The starting design was a 69-residue minibinder that sat alongside a strand of its target, the universal stress protein UspA from Oxalobacteraceae. All structures and effects described here are computational: a prediction, not an assay, decided each outcome.

Target sequence: MIMYRNILLCYDGTEEGRNALTEGADVALAMKARTHLLAILRSTGADLAVESPGAALLFDDHHGAVRVLREGVDWLKSRRIDAEGQLVFGDPASHIATCARALGSDLIVVGHHHRSRLARWWGEAEDALLLERAPCSILVAIAGTPAKP

Starting binder sequence: QAFLFPPKFVAIIIEKEGKKWRVVALFFKDENGNWYPISEGISREEFRELLKNFDEETAEFLIRILFRR

This is the structural model for those sequences.
């Protein structure tokens, strides 16, 4: 029976992205595999200032992402999964592939929610850049649009 | 396969096979939190009906991945 031993959990550093992971990765997490949590933000604070000048001055996205990552690591520990968390900035496909190779991952889990920009993670090319670069199998966990109140 | 309650969560497992990839599993989670596998024989039209709770970008991505192979 094939079992995963090294799982890389990837998301956009938001609570919604982490929740998509935890909802969609149940089967992978039940294996109690060695697990690493990777949050990927589109850009650094300087790049945020260029794209959204007012938002970069608050640095709340960075502090929020660090908090959400820490909470994700703690959640895994509560399930008896010893995991480390990492926050990176830049191209998701490149960072995920590099991280997975460095860790020896045998499964990449990518969590998306309805506000995620899938094109950023998979590349804009028709070849699905993440699929081309990944060194192992991928589980894509996607949360849909919340029901109307 | 027309569901009255389209699922809100999907998981797709993609295996890398050398320079190629293939979809090896597709699951939807129902309102009660149970995962259900989707058969390989589902039509594009049936699959799109299951994606009503997903935005257009997500739906197109899933359709491209599942039916492109």
């Amino acid at each position: 029976m094939i079992m995963y031993r090294n799982i890389l959990l990837c998301y956009d550093g938001t609570e919604e992205g982490r929740n998509a992971l935890t909802e969609g990765a149940d089967v992978a997490l039940a294996m109690k595999a060695r697990t690493h949590l990777l949050a990927i933000l589109r850009s650094t604070g300087a790049d945020l200032a260029v794209e959204s000048p007012g938002a970069a001055l608050l640095f709340d996205d960075h502090h929020g992402a660090v908090r959400v990552l820490r909470e994700g690591v703690d959640w895994l520990k509560s399930r008896r999964i010893d995991a480390e968390g990492q926050l990176v900035f830049g191209d998701p496909a490149s960072h995920i592939a590099t991280c997975a190779r460095a860790l020896g991952s045998d499964l990449i889990v990518v969590g998306h929610h309805h506000r995620s920009r899938l094109a950023r993670w998979w590349g804009e090319a028709e070849d699905a850049l993440l699929l081309e670069r990944a060194p192992c199998s991928i589980l894509v966990a996607i949360a849909g649009t919340p029901a109307k109140p | 396969q027309a569901f009255l309650f389209p699922p809100k969560f999907v998981a797709i497992i993609i295996e890398k096979e050398g320079k190629k990839w293939r979809v090896v599993a597709l699951f939807f989670k129902d309102e009660n939190g149970n995962w259900y596998p989707i058969s390989e024989g589902i039509s594009r039209e049936e699959f799109r009906e299951l994606l009503k709770n997903f935005d257009e970008e997500t739906a197109e991505f899933l359709i491209r991945i599942l039916f492109r192979r």

The binder's first strand paired with the target through backbone hydrogen bonds, V10 to target I142, I12 to V140 and I14 to I138. On one flank, binder K29 and W35 met the target helix bearing E23 and D26. Elsewhere, binder W21 rested against target L131, and F61, on the binder's second helix, against L118 and W122. Each step was made on the best design so far, called the template, and its substitutions were kept only if the variant surpassed it.

The first step was F54T, in a binder loop where the phenylalanine lay against target I142, A143 and G144. The variant's affinity was estimated to be far lower than the template's. No reliable binding arrangement emerged, so no new contacts could be assigned. A small, polar threonine probably could not cover the nonpolar surface that the ring had covered.

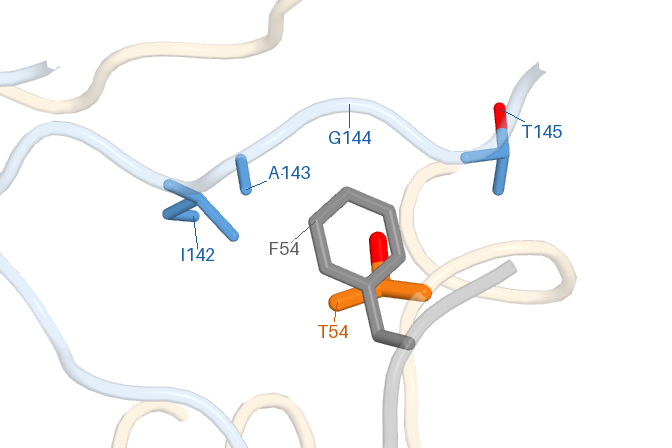
F54T beside target I142, A143, G144 and T145, with the old side chain in gray, the new one in orange and target residues in blue. Each close-up shows one of several predicted models, with close polar atoms joined by dashes; the text goes by what most predictions agree on, which may be fewer bonds.

The next step combined A11T, I12R, E57K and R68Q. In the binder's first strand, A11 touched target L139, and I12 both bonded to and leaned on V140. Helical E57 only grazed target R117 and A119, and R68 had no lasting partner. With these in place, the binder was predicted to underperform the template by a wide margin, and its placement became uncertain. An arginine facing a valine was a plausible cause, though no substitution could be singled out.

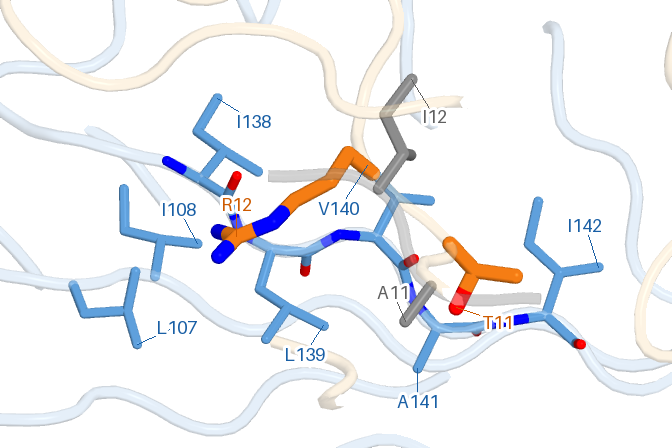
I12R and A11T near target L139, V140 and I142, with the variant laid onto the template's pose.

K8I altered a binder loop residue whose backbone was hydrogen-bonded to target G144. By the prediction, it was a loss for binding. Isoleucine kept the bond, as expected for one that needs no side chain. Binder W21 gained contacts with target L131, A134 and I138, while V10 lost its nonpolar contact with I142. These mixed changes did not clearly explain the decline.

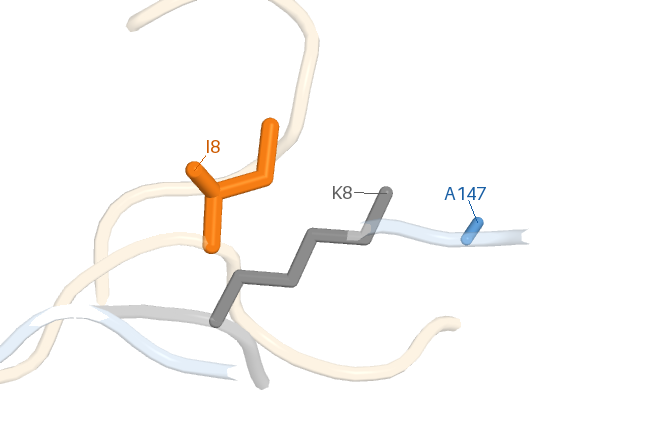
K8I with target A147.

W21L replaced the tryptophan on the binder's second strand that rested against target L131. The substitution was predicted to compromise affinity severely, and the complex could not be modelled with confidence. Leucine is also hydrophobic, so the position seemed to need something more, perhaps the reach and breadth of the indole ring.

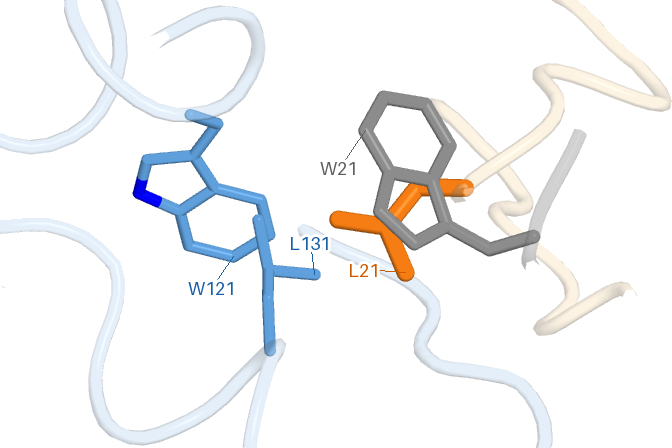
W21L with target W121 and L131.

F61Y added a hydroxyl to the helical binder residue lying against target L118 and W122. The computed result was a steep decline from the template, with no dependable pose. Both partners are hydrophobic, and the hydroxyl may have been crowded or cut off from water without a hydrogen bond in return.

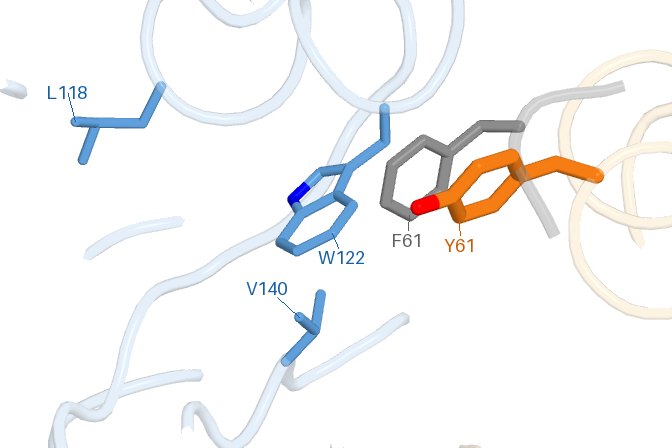
F61Y with target L118, W122 and V140.

V10L, I13Y, N53S and F54E came together. In the binder's first strand, V10 bonded to and touched target I142, and I13 lay against L139. Binder N53 made a backbone bond to target T145, and F54 covered I142 through G144. The variant's estimated affinity fell far below the template's, and it found no settled position. Losing F54 had already been costly alone and might have sufficed here, so little could be concluded about the other substitutions.

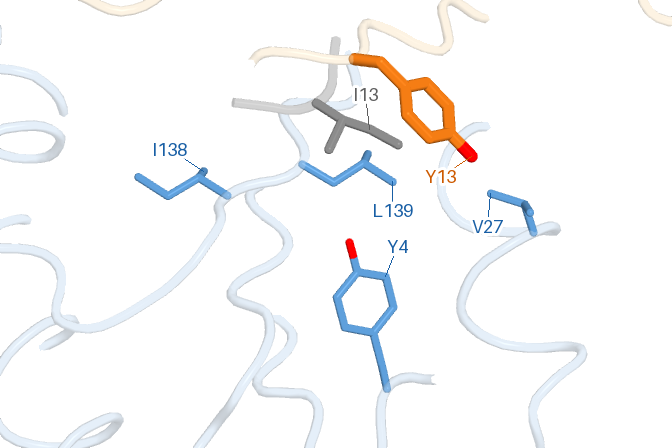
I13Y near target Y4, V27, I138 and L139, with the variant laid onto the template's pose.

Another step joined F9Y, I14P, K16L and F61I. Binder F9 touched target E23 and A143, while I14 touched L131 and paired with the backbone of I138. Binder K16 hydrogen-bonded to the backbone of target L131 and E132, and F61 met L118 and W122. So altered, the binder was predicted to perform much worse than the template and could not be placed reliably. Proline lacks an amide hydrogen and could have interrupted the strand pairing, but the loss of the lysine or the aromatic ring could also have contributed.

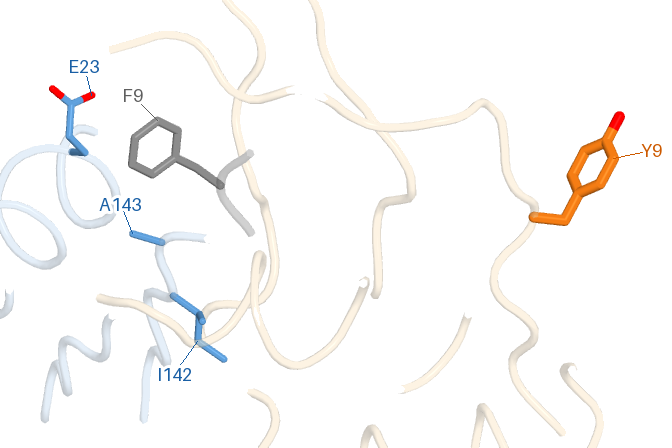
F9Y near target E23, I142 and A143, with the variant laid onto the template's pose.

V10A, K16L, L62R and R68Y were then tried as a group. Binder V10 met target I142, K16 bonded to the backbone of L131 and E132, helical L62 just brushed I142, and R68 made no consistent contact. In the model, the set was a heavy loss for binding and left the pose unresolved. It trimmed one nonpolar side chain near target I142, put a charge in place of another and removed the lysine's bonding group. Any of these might have been responsible.

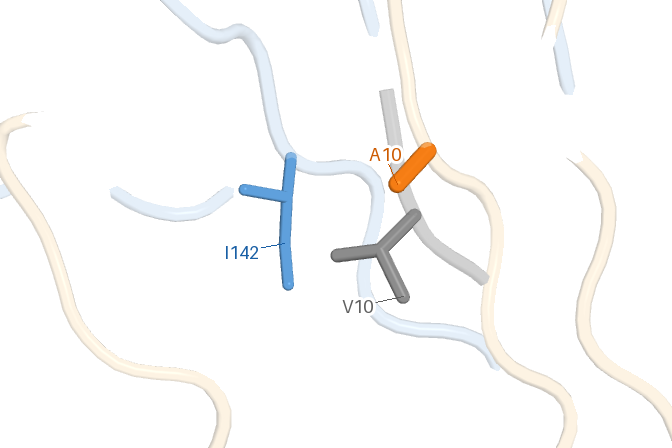
V10A with target I142.

K16E reversed the charge of the binder lysine that bonded to the backbone of target L131 and E132. This substitution was predicted to weaken affinity sharply, and no trustworthy complex resulted. Lysine can donate hydrogen bonds to the carbonyl oxygens exposed at the end of a helix. Glutamate cannot, nor could the leucine tried earlier, and it may also have been repelled by target E132.

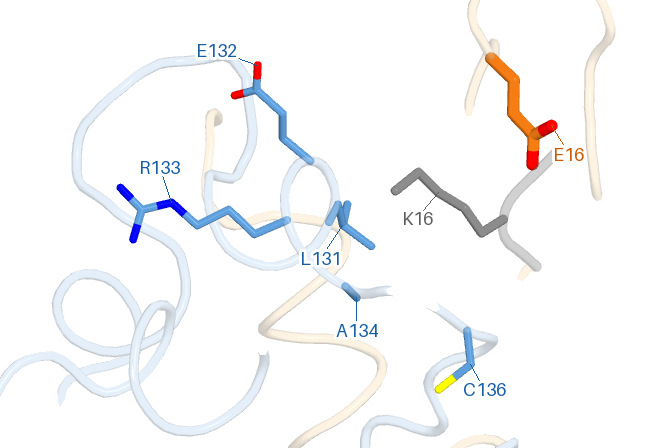
K16E near target L131, E132, R133 and A134, with the variant laid onto the template's pose.

K29E changed the binder loop lysine that formed salt bridges with target E23 and D26. The predicted outcome was a large drop from the template, without a well-defined binding mode. The likely reason was electrostatic, since a carboxylate facing an acidic patch would turn attraction into repulsion.

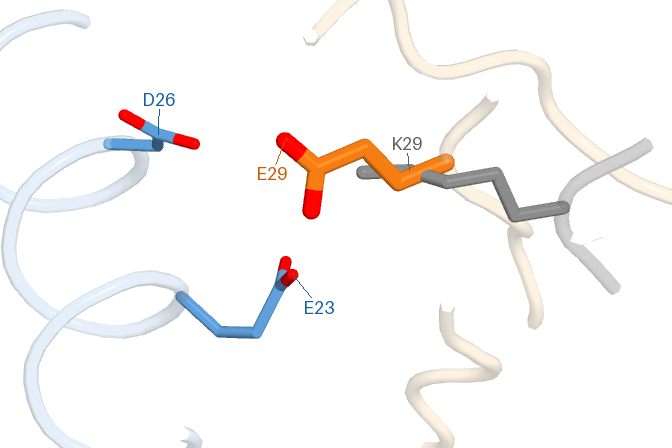
K29E with target E23 and D26.

I12E was made in the binder's first strand, where the isoleucine lay against target V140 and shared backbone hydrogen bonding with it. Affinity was estimated to be far lower than the template's, and the binder's position was unclear. Glutamate could in principle keep the backbone pairing, so the fault probably lay in burying a charge or losing a branched side chain that favors strands. The earlier variant containing I12R fitted the same reading.

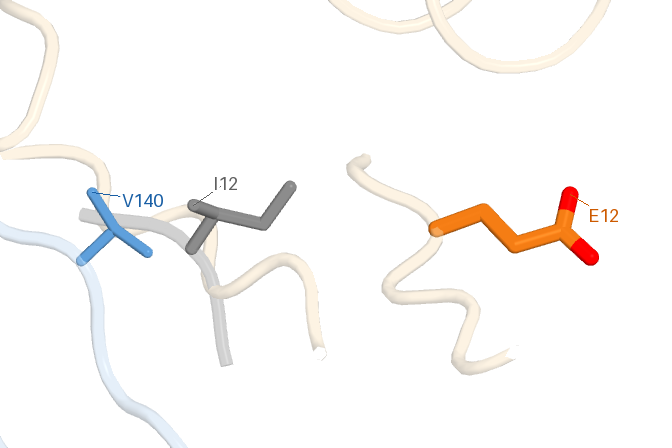
I12E near target V140, with the variant laid onto the template's pose.

W35L shrank the binder loop residue that rested against target E23. With it in place, the binder was predicted to outperform the template, and this variant became the new template. The pose shifted, and L35 met target V27. Binder F9 moved from target A143 to I142, the side chain of V10 moved from I142 to E23, and I14 gained side-chain contact with I138. Binder K8 lost its bond to target G144. The smaller residue may have let the binder settle more comfortably against the target helix, although the gain could not be tied to any one contact.

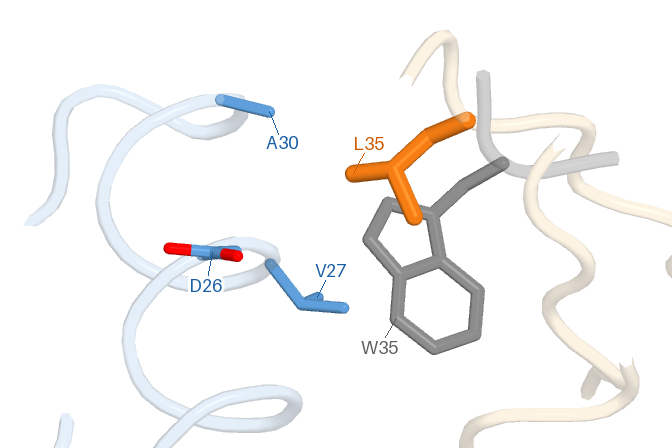
W35L near target D26, V27 and A30, with the earlier binder laid onto the variant's pose.

W21F, made on this L35 template, replaced a binder tryptophan that now touched both target L131 and I138. As modelled, it was a major loss for binding, with no credible pose. Taken with W21L, this suggested that neither hydrophobicity nor an aromatic ring was enough. The larger indole, or its ability to donate a hydrogen bond, seemed to matter.

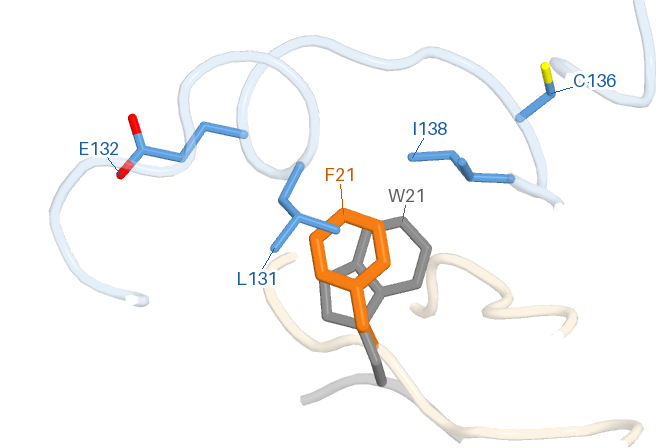
W21F with target L131, E132, C136 and I138.

R22V, D55S, F61W and R68H followed together. Binder R22 had no regular partner, while D55 and R68 made only glancing contact with target H114 and D127, respectively. Binder F61 now sat against target H112, W122 and V140. The combination was predicted to compromise affinity badly and gave no convincing complex. F61W was the natural suspect, since it enlarged the most engaged of these residues at a position that had not accepted tyrosine, but it was not tested alone.

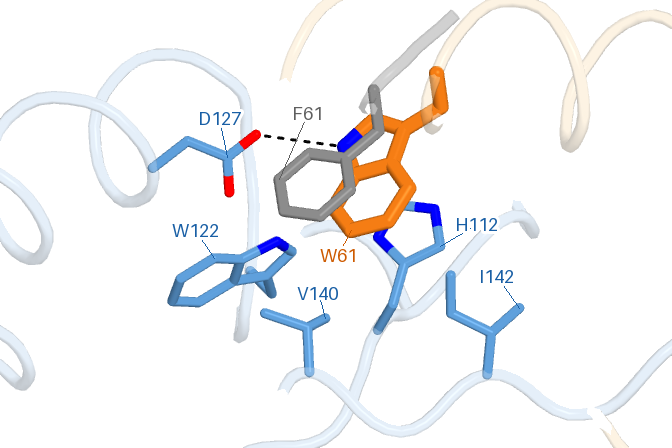
F61W with target H112, W122, D127, V140 and I142.

E15P affected a residue of the binder's first strand that hydrogen-bonded to target S137. The calculation showed a steep decline from the template and left the binder without a secure placement. Besides removing the carboxylate, proline restricts the backbone and gives up an amide hydrogen, so it probably distorted the strand that paired with the target.

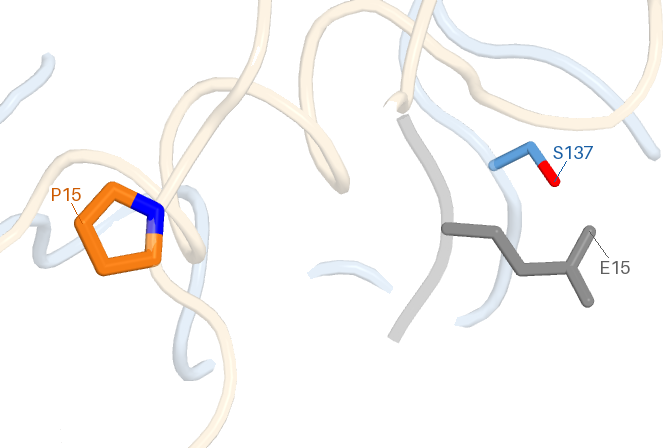
E15P near target S137, with the variant laid onto the template's pose.

F3Y, V24E, I38N and R68K formed the next step. Binder V24, on the second strand, touched target I2. Binder F3 and I38 had no persistent target contact, and R68 only skimmed target D127. The variant's affinity was estimated to lie far below the template's, and its pose was indeterminate. A charge beside target I2 may have been unfavorable, or the polar replacements at 24 and 38 may have unsettled the binder's own fold.

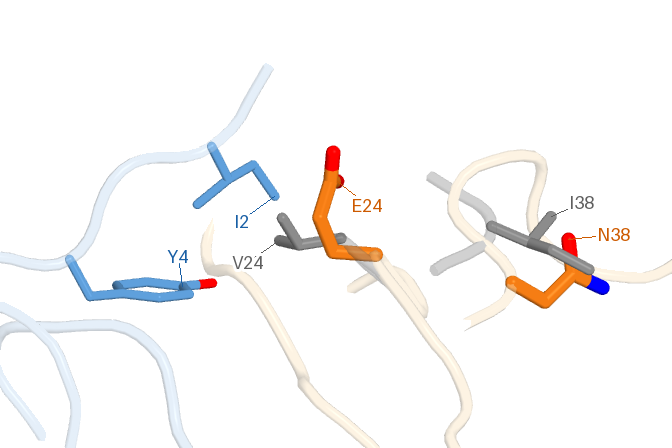
V24E and I38N with target I2 and Y4.

V10T, F27I, K29R and Y36I were introduced together. Binder V10 touched target E23 and paired with the backbone of I142, and F27, on the second strand, lay against target V27. Binder K29 formed salt bridges with target E23 and D26, while Y36 had no stable contact. With these substitutions the binder was predicted to outperform the template, and all were kept.

Binder T10 retained the backbone pairing and added a hydrogen bond to target E23, I27 met L139, R29 preserved the salt bridges, and I36 still had no regular partner. Elsewhere, binder A11 gained target E23, W21 gained A134, L35 moved from V27 to D26, and E15 lost its bond to S137. Threonine has valine's branched shape but adds a hydroxyl, which plausibly suited a strand position facing a carboxylate. No single substitution could be credited, however.

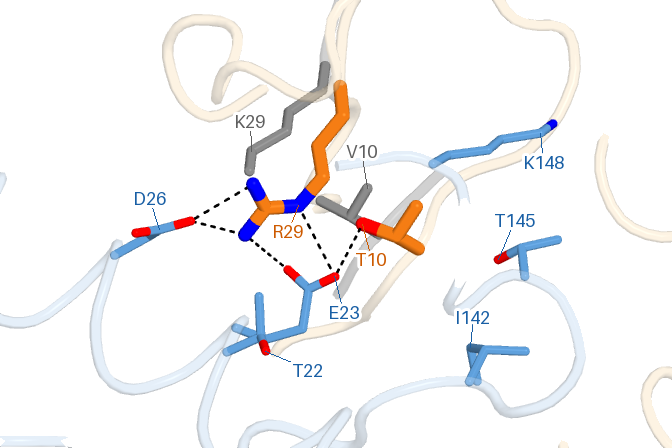
V10T and K29R with target T22, E23, D26 and I142.

This variant was the best design overall. It carried V10T, F27I, K29R, W35L and Y36I, had a confidently modelled interface, and was predicted to bind far better than the starting design.

Final binder sequence: QAFLFPPKFTAIIIEKEGKKWRVVALIFRDENGNLIPISEGISREEFRELLKNFDEETAEFLIRILFRR

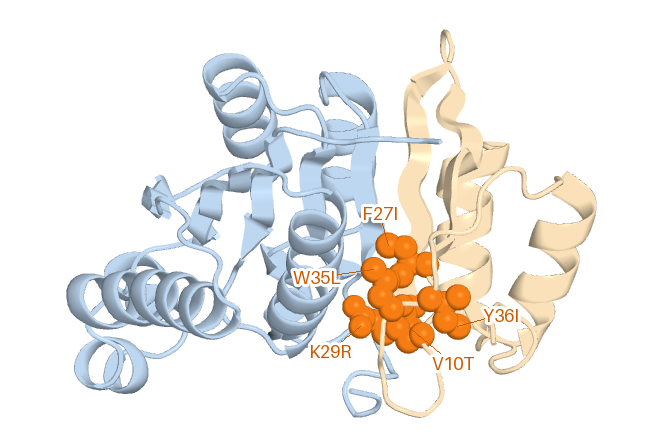
The final complex, with the target in pale blue, the binder in pale orange and the side chains that differ from the start as orange spheres.

The predictions favored a binder with an unbroken strand, paired through positions 10, 12 and 14 with target I142, V140 and I138, and with nonpolar residues at 11 through 14. Around that strand they favored tryptophan at 21 against target L131, A134 and I138, phenylalanine at 54 over I142, and phenylalanine at 61 against H112 and V140. They also favored lysine at 16 to bond with the target backbone near E132, a positive charge at 29 facing E23 and D26, and leucine over tryptophan at 35. Threonine at 10 and isoleucine at 27 were supported only as part of a group. The final model also had salt bridges from binder E57 to target R115 and from binder R64 to target E124 and D127, though neither was tested alone. The predictions disfavored proline in the pairing strand, charge at 12, acidic residues at 16 or 29, smaller side chains at 21 or 54, and even an added hydroxyl at 61.